Designing a minibinder for the B5 domain of phenylalanine-tRNA ligase

The target is the B5 domain of the phenylalanine-tRNA ligase beta subunit from Sulfurisphaera tokodaii.

Target sequence: LQHKSIKITAEYINKILGTNLNKNEIIEYLKMARFDVNDLGKEIEVIIPPYRNDILSQIDITEEVAITYGYNNLSP

Starting binder sequence: NLIGEFGGALLELIADMPNLSYEEAKRKMEEIKEKYPDVYRAVQAGKTPRQPRLKRLFDVVQMMIDKKEREQ

Folding the sequences together gives this model.
């Protein structure tokens, strides 16, 4: 049985967060958050580990990007 | 559900953050805490496996607000 995955676009994430991150930056933030990611072109496919019961939809992925982006760019 | 609403409110605050003064951002965070007091307390206490992401998100938003204070 394969891992669950969620497809999402940089446009969706940027609209929610008010950012202008490119796709490669988003992929790197998701990898830093311990997700495997496949670049499908317009979409990215985020592979959800079976133990992450809290990742159900695109908004959950967006929250993970926000967290990692914030720590990387906003820490004192 | 209230947990999802709390997370959504934090994301909306992030998106609005460039347009807010420190005092406005601080007040909006207080409004979120007042609107979702049980969720806020549960997130701060780390009571369920689903809460750790919301705690991290809350902390990032607070860091953004604290940065505004330092820059004013």
């Amino acid at each position: 049985l394969q891992h669950k995955s969620i497809k999402i676009t940089a446009e969706y994430i940027n609209k929610i967060l008010g950012t202008n991150l490119n796709k490669n930056e988003i992929i790197e933030y998701l990898k830093m958050a311990r997700f495997d990611v496949n670049d499908l072109g317009k979409e990215i496919e985020v592979i959800i580990p079976p133990y992450r019961n809290d990742i159900l939809s695109q908004i959950d992925i967006t929250e993970e990007v926000a967290i990692t982006y914030g720590y990387n760019n906003l820490s004192p | 559900n209230l947990i999802g609403e709390f997370g959504g409110a934090l994301l909306e605050l992030i998106a609005d953050m460039p347009n807010l003064s420190y005092e406005e951002a601080k007040r909006k965070m207080e409004e979120i805490k007042e609107k979702y007091p049980d969720v806020y307390r549960a997130v701060q206490a780390g009571k369920t496996p689903r809460q750790p992401r919301l705690k991290r998100l809350f902390d990032v938003v607070q860091m953004m607000i604290d940065k505004k204070e330092r820059e004013q």

All structures and effects on binding described here come from computation, not from experiment.

What happens when the starting binder, the first parent, takes R56K/M64L in helix 4?

Result: Predicted binding is far weaker. Binder R56 forms a salt bridge with target E64 and rests against I67, whereas lysine keeps only the I67 contact. Leucine at 64 meets target L74, as methionine does. Elsewhere, binder R53 picks up a bridge to E64 and binder V60 loses I67. The lost bridge at 56 is a plausible cause, but the two mutations cannot be judged separately.

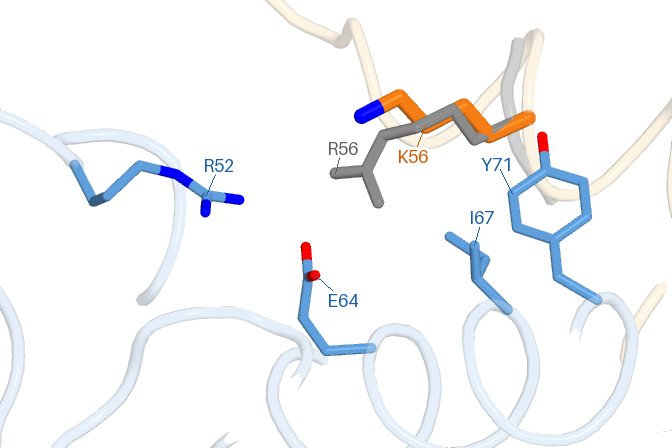
R56K with target R52, E64, I67 and Y71, showing the old side chain in gray, the new one in orange and target residues in blue. In every panel, a dashed line is a polar contact in that particular model; the text goes by what most predictions agree on, which may be fewer bonds.

How does the design fare with A15W in helix 1?

Result: It scores far below the parent. The small alanine only grazes target I16, L17 and G18, while tryptophan lies against L17, T19, L21 and Y69. Binder I14 and M64 also gain target G70, but binder L11 loses its hold on I16, I59 and E63. The rigid ring seems to make its contacts at the expense of more valuable ones a helical turn away.

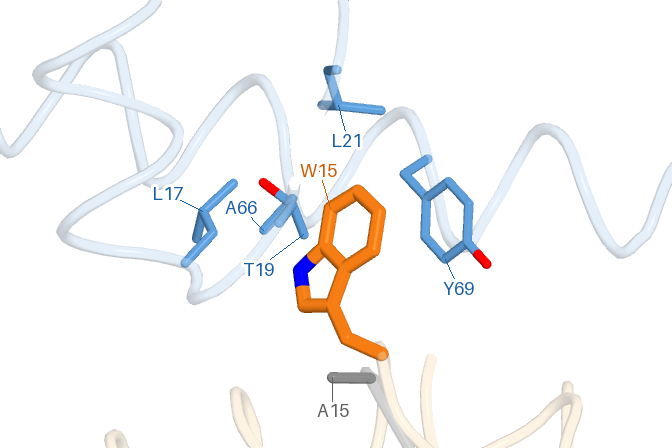
A15W with target L17, T19, L21, A66 and Y69, the old binder laid onto the new pose.

What does V60F do in helix 4?

Result: The design is predicted to bind far worse. The parent's valine sits against target I67 and Y71, a nonpolar surface suited to a compact, branched side chain. With phenylalanine, the binder cannot be placed reliably. The ring may be too large for the site, though there is no dependable structure to confirm it.

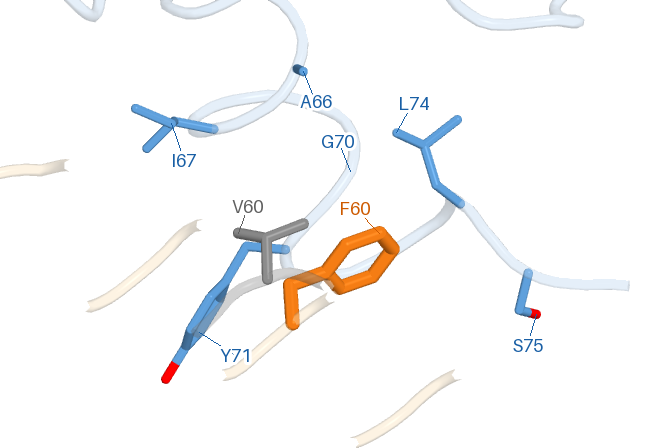
V60F with target A66, I67, G70, Y71, L74 and S75.

And what of D59V, one position earlier?

Result: Predicted binding is much weaker. The aspartate just brushes target Y71, and valine has no lasting partner. Farther off, binder L11 trades target I16 and I59 for L17, binder L57 loses E63, and binder M64 gains G70. Valine is a poor helix former and removes a charge, so it may alter how the binder sits, but the local contacts do not explain so large a drop.

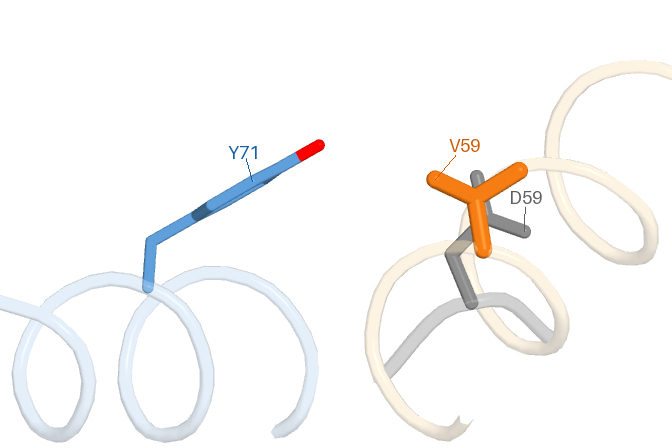
D59V with target Y71.

Where does R53E/R70V, both in helix 4, leave the design?

Result: It scores far below the parent, with no trustworthy model of the complex. Binder R53 normally reaches into an acidic patch, forming salt bridges with target D54, D60 and E63 and a hydrogen bond to the D54 backbone. Glutamate would bring a negative charge among those carboxylates. Binder R70 only skims target L74 and P76, so repulsion at 53 is the likelier cause, although this pair does not isolate it.

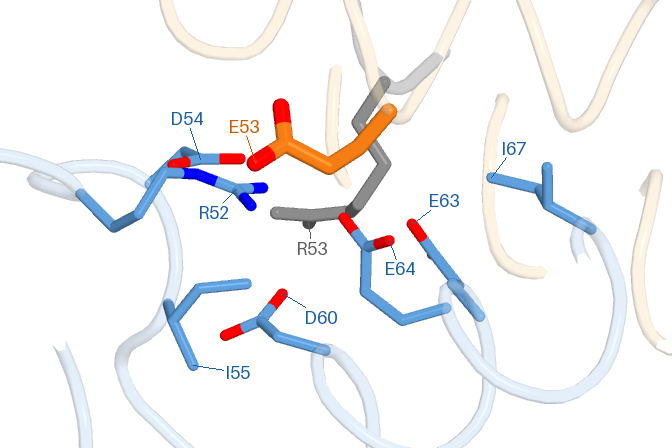
R53E with target R52, D54, I55, D60, E63, E64 and I67, the variant laid onto the parent's pose.

How does R53Q compare with the parent?

Result: It is predicted to bind worse. Glutamine makes a hydrogen bond to target E63, but gives up the salt bridges and arginine's packing along D60, E63, E64 and I67. A neutral polar group appears to be only a partial substitute for a positive charge here.

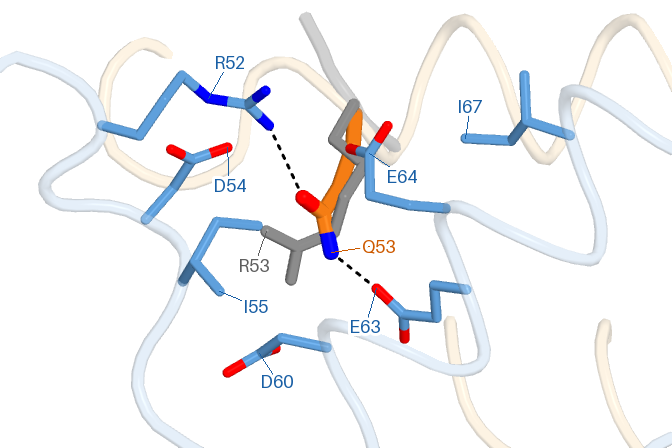
R53Q with target R52, D54, I55, D60, E63, E64 and I67.

What if the mutation is R53F?

Result: Predicted binding is far weaker, and the binder's position on the target becomes uncertain. Phenylalanine can neither pair with the charges of target D54, D60 and E63 nor donate a side-chain hydrogen bond. Covering those acids with a nonpolar ring would probably cost them their water and offer little in return.

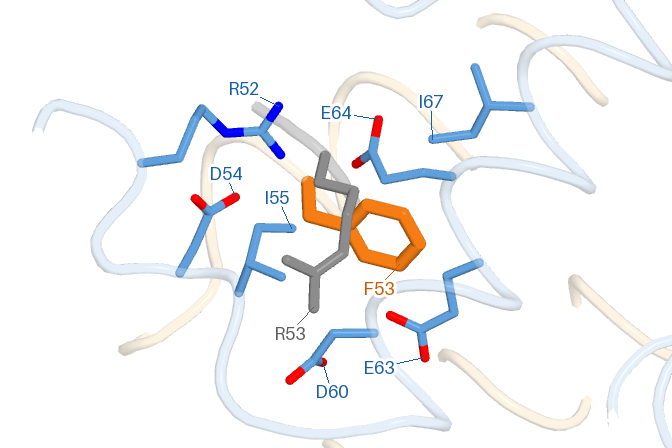
R53F with target R52, D54, I55, D60, E63, E64 and I67.

Back in helix 1, what follows from A15E?

Result: The design scores far below the parent and yields no reliable bound arrangement. Alanine lies at the edge of target I16, L17 and G18, none of which offers a positive charge. Glutamate may be costly to hold against this largely nonpolar stretch.

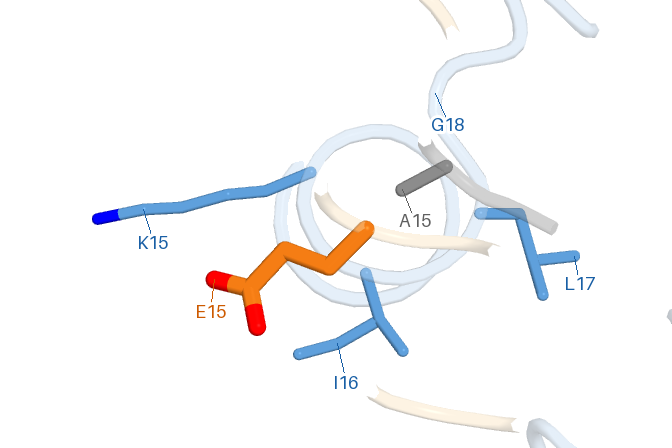
A15E with target K15, I16, L17 and G18.

What comes of changing helices 1 and 4 together with I14W/R53N?

Result: The design is predicted to bind worse. Binder I14 touches only target L17, while tryptophan hydrogen bonds to the L17 backbone and also covers A66, Y69 and G70. Asparagine at 53 hydrogen bonds to target R52 and E64 and keeps I67, and binder P52 gains D54, but the salt bridges from 53 are gone. As R53Q suggests, their loss may outweigh anything the ring adds.

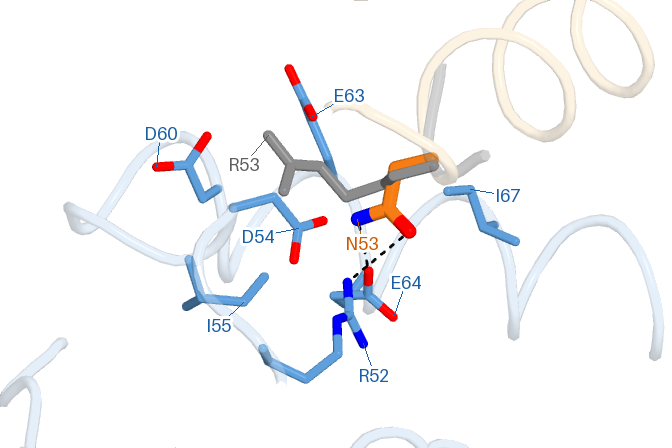
R53N with target R52, D54, I55, D60, E63, E64 and I67.

What is the effect of D16A in helix 1?

Result: Predicted binding is stronger, and this design becomes the parent. Neither aspartate nor alanine at binder position 16 keeps in touch with the target, so contacts do not explain the gain. Alanine favors a helix, and removing a negative charge may help near an acidic target, but both ideas are inferences.

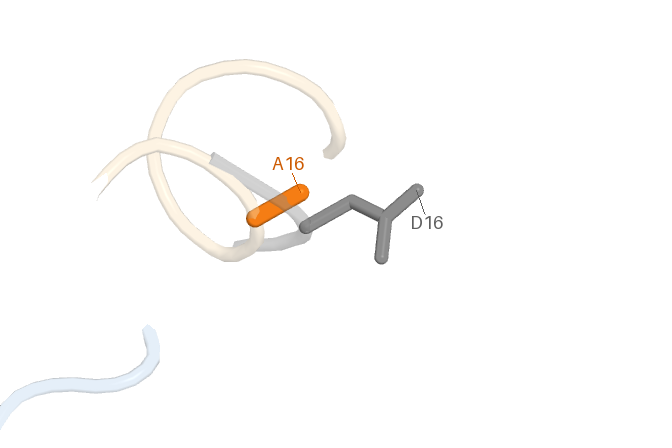
D16A, with no target residue close enough to be drawn.

With D16A in place, how does I14F fare?

Result: It scores above the parent and is carried forward. In this parent, isoleucine barely reaches target L17 and A66. Phenylalanine settles against both and extends to Y69, although binder K67 loses target L74. The larger ring seems to fill a hydrophobic patch that isoleucine leaves partly open, much the same one that tryptophan covers in I14W/R53N.

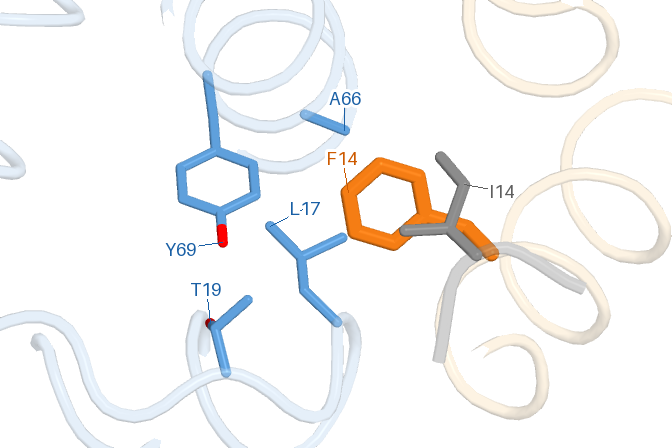
I14F with target L17, T19, A66 and Y69.

What does R53K do to the parent carrying I14F/D16A?

Result: Predicted binding is about the same, and arginine stays. Lysine keeps the salt bridges to target D60 and E63 and lies along D54, I55 and E64, while losing the bridge and backbone hydrogen bond to D54. Taken with the other mutations at 53, this suggests that a positive charge on a long side chain matters more than arginine's exact bonding pattern.

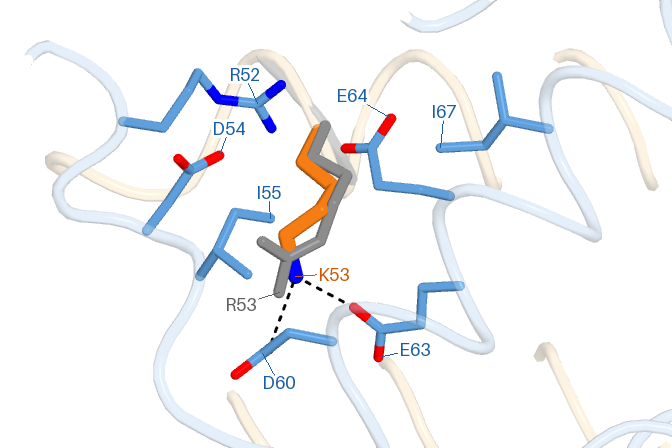
R53K with target R52, D54, I55, D60, E63, E64 and I67.

How does the design respond to G4N/P52Q, in helices 1 and 4?

Result: It is predicted to bind better, and both mutations join the parent. Neither position holds a steady contact with the target before or after, but binder P49 now meets target D54 and binder R53 meets I55. Glycine and proline can both disrupt helices, so replacing them may help seat the binder by the acidic patch. Which mutation is responsible remains open.

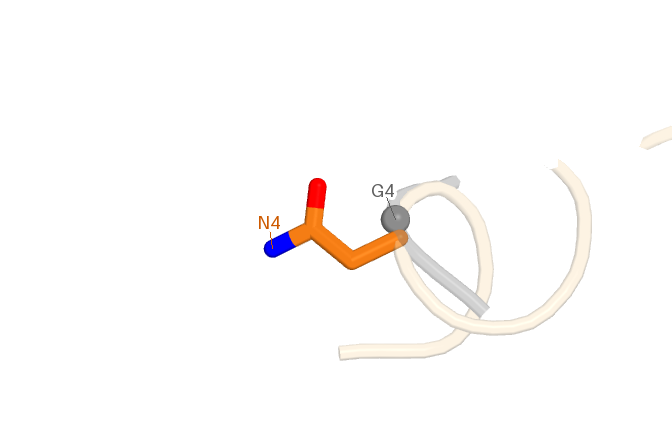
G4N, with no target residue near enough to show.

What happens with A15M in helix 1?

Result: The design scores level with the parent, which keeps its alanine. Both side chains rest on target L17, and methionine's extra length finds no new partner. Position 15 can evidently hold more than a methyl group. The earlier losses may therefore reflect tryptophan's rigid bulk and glutamate's charge, though those designs have a different parent.

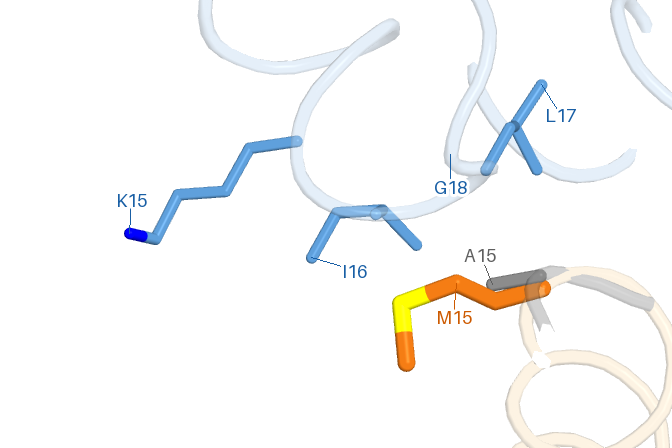
A15M with target K15, I16, L17 and G18.

Where does N4R/R50K stand against the parent?

Result: Predicted binding hardly changes, and neither mutation is kept. Binder position 4 stays out of contact. In the parent, R50 of helix 4 leans on target D54 and forms a salt bridge with E63, whereas lysine only grazes D54 and D60. That bridge appears dispensable, unless the added charge at 4 offsets its loss.

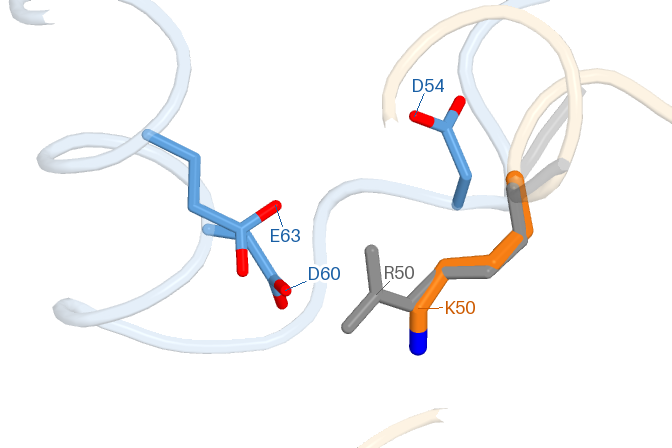
R50K with target D54, D60 and E63.

What do the loop mutations Y36W/K47E bring?

Result: The design is predicted to bind about as well as the parent, which is retained. Neither binder position engages the target steadily with either side chain, which probably explains the tolerance for a larger ring and a reversed charge. Binder R53 loses its packing against target E63 at no evident cost.

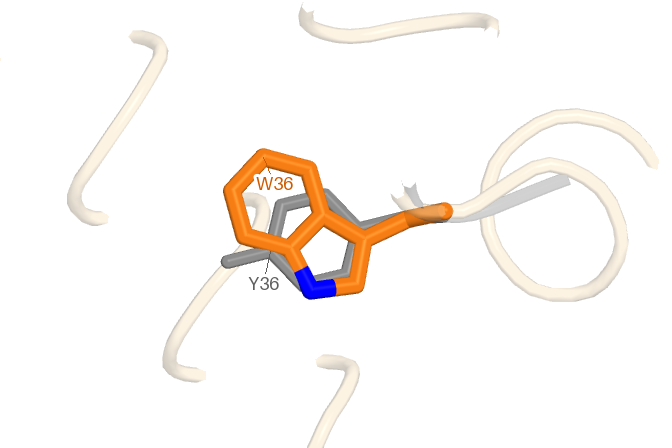
Y36W, with no target residue within drawing range.

How does P49H, early in helix 4, compare?

Result: It scores about the same, so proline remains. Proline touches target D54, and histidine keeps that contact while packing against Y51 and hydrogen bonding to its backbone. The new bond may merely replace one with water, which would leave little net gain.

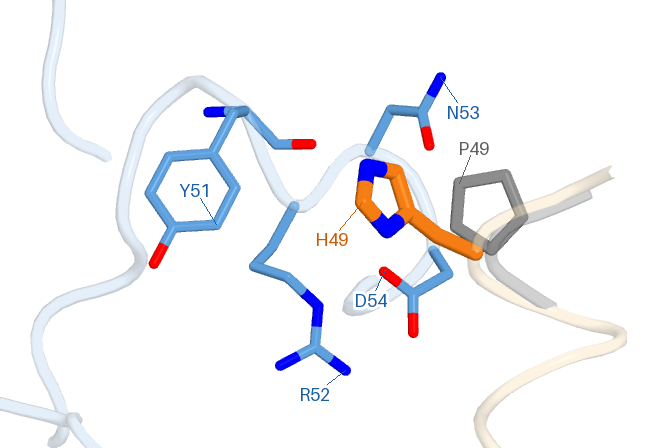
P49H with target Y51, R52, N53 and D54.

What is the outcome of L11K/L54N, in helices 1 and 4?

Result: Predicted binding is far weaker, and the parent stands. Binder L11 nestles against target I16, I59 and E63, while lysine leaves the isoleucines and forms salt bridges with D60 and E63. Asparagine at binder position 54 loses leucine's faint contact with E63. The binder also shifts: its F14 moves off target Y69 and onto I16, I59 and T62, its A15 loses L17, and its P49 loses D54. The new charge pairs seem a poor exchange for hydrophobic packing, though L54N may share the blame.

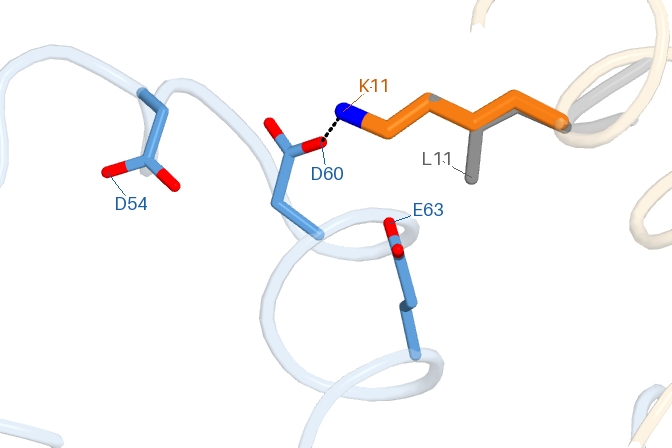
L11K with target D54, D60 and E63, the old binder laid onto the new pose.

The best design overall carries G4N/I14F/D16A/P52Q. It is predicted to bind far better than the starting binder, and its interface is modelled with confidence.

Final binder sequence: NLINEFGGALLELFAAMPNLSYEEAKRKMEEIKEKYPDVYRAVQAGKTPRQQRLKRLFDVVQMMIDKKEREQ

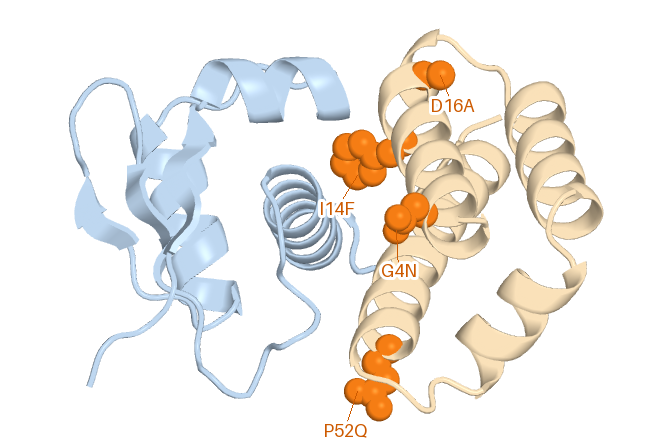
The whole final complex, with the target in pale blue, the binder in pale orange and the side chains that differ from the start as orange spheres.

The predictions favor a binder that brings positive charge to the target's acidic patch and well-fitted nonpolar side chains to the surface beside it. In helix 4, position 53 calls for arginine or lysine facing target D54, D60 and E63. Binder R56, which bridges to E64, is prudent to keep, while R50 seems less critical. Binder L57, a compact V60, M63, M64 and K67 continue the interface across target I67, G70, Y71 and L74.

In helix 1, the predictions favor leucine at 11 against target I16 and I59, phenylalanine at 14 against L17, A66 and Y69, and alanine or methionine at 15 beside L17. Away from direct contact, they favor the binder mutations D16A and G4N/P52Q. They disfavor a neutral or acidic residue at binder position 53, tryptophan or glutamate at 15, valine at 59, phenylalanine at 60, and new contacts that come at the price of position 11's hydrophobic packing.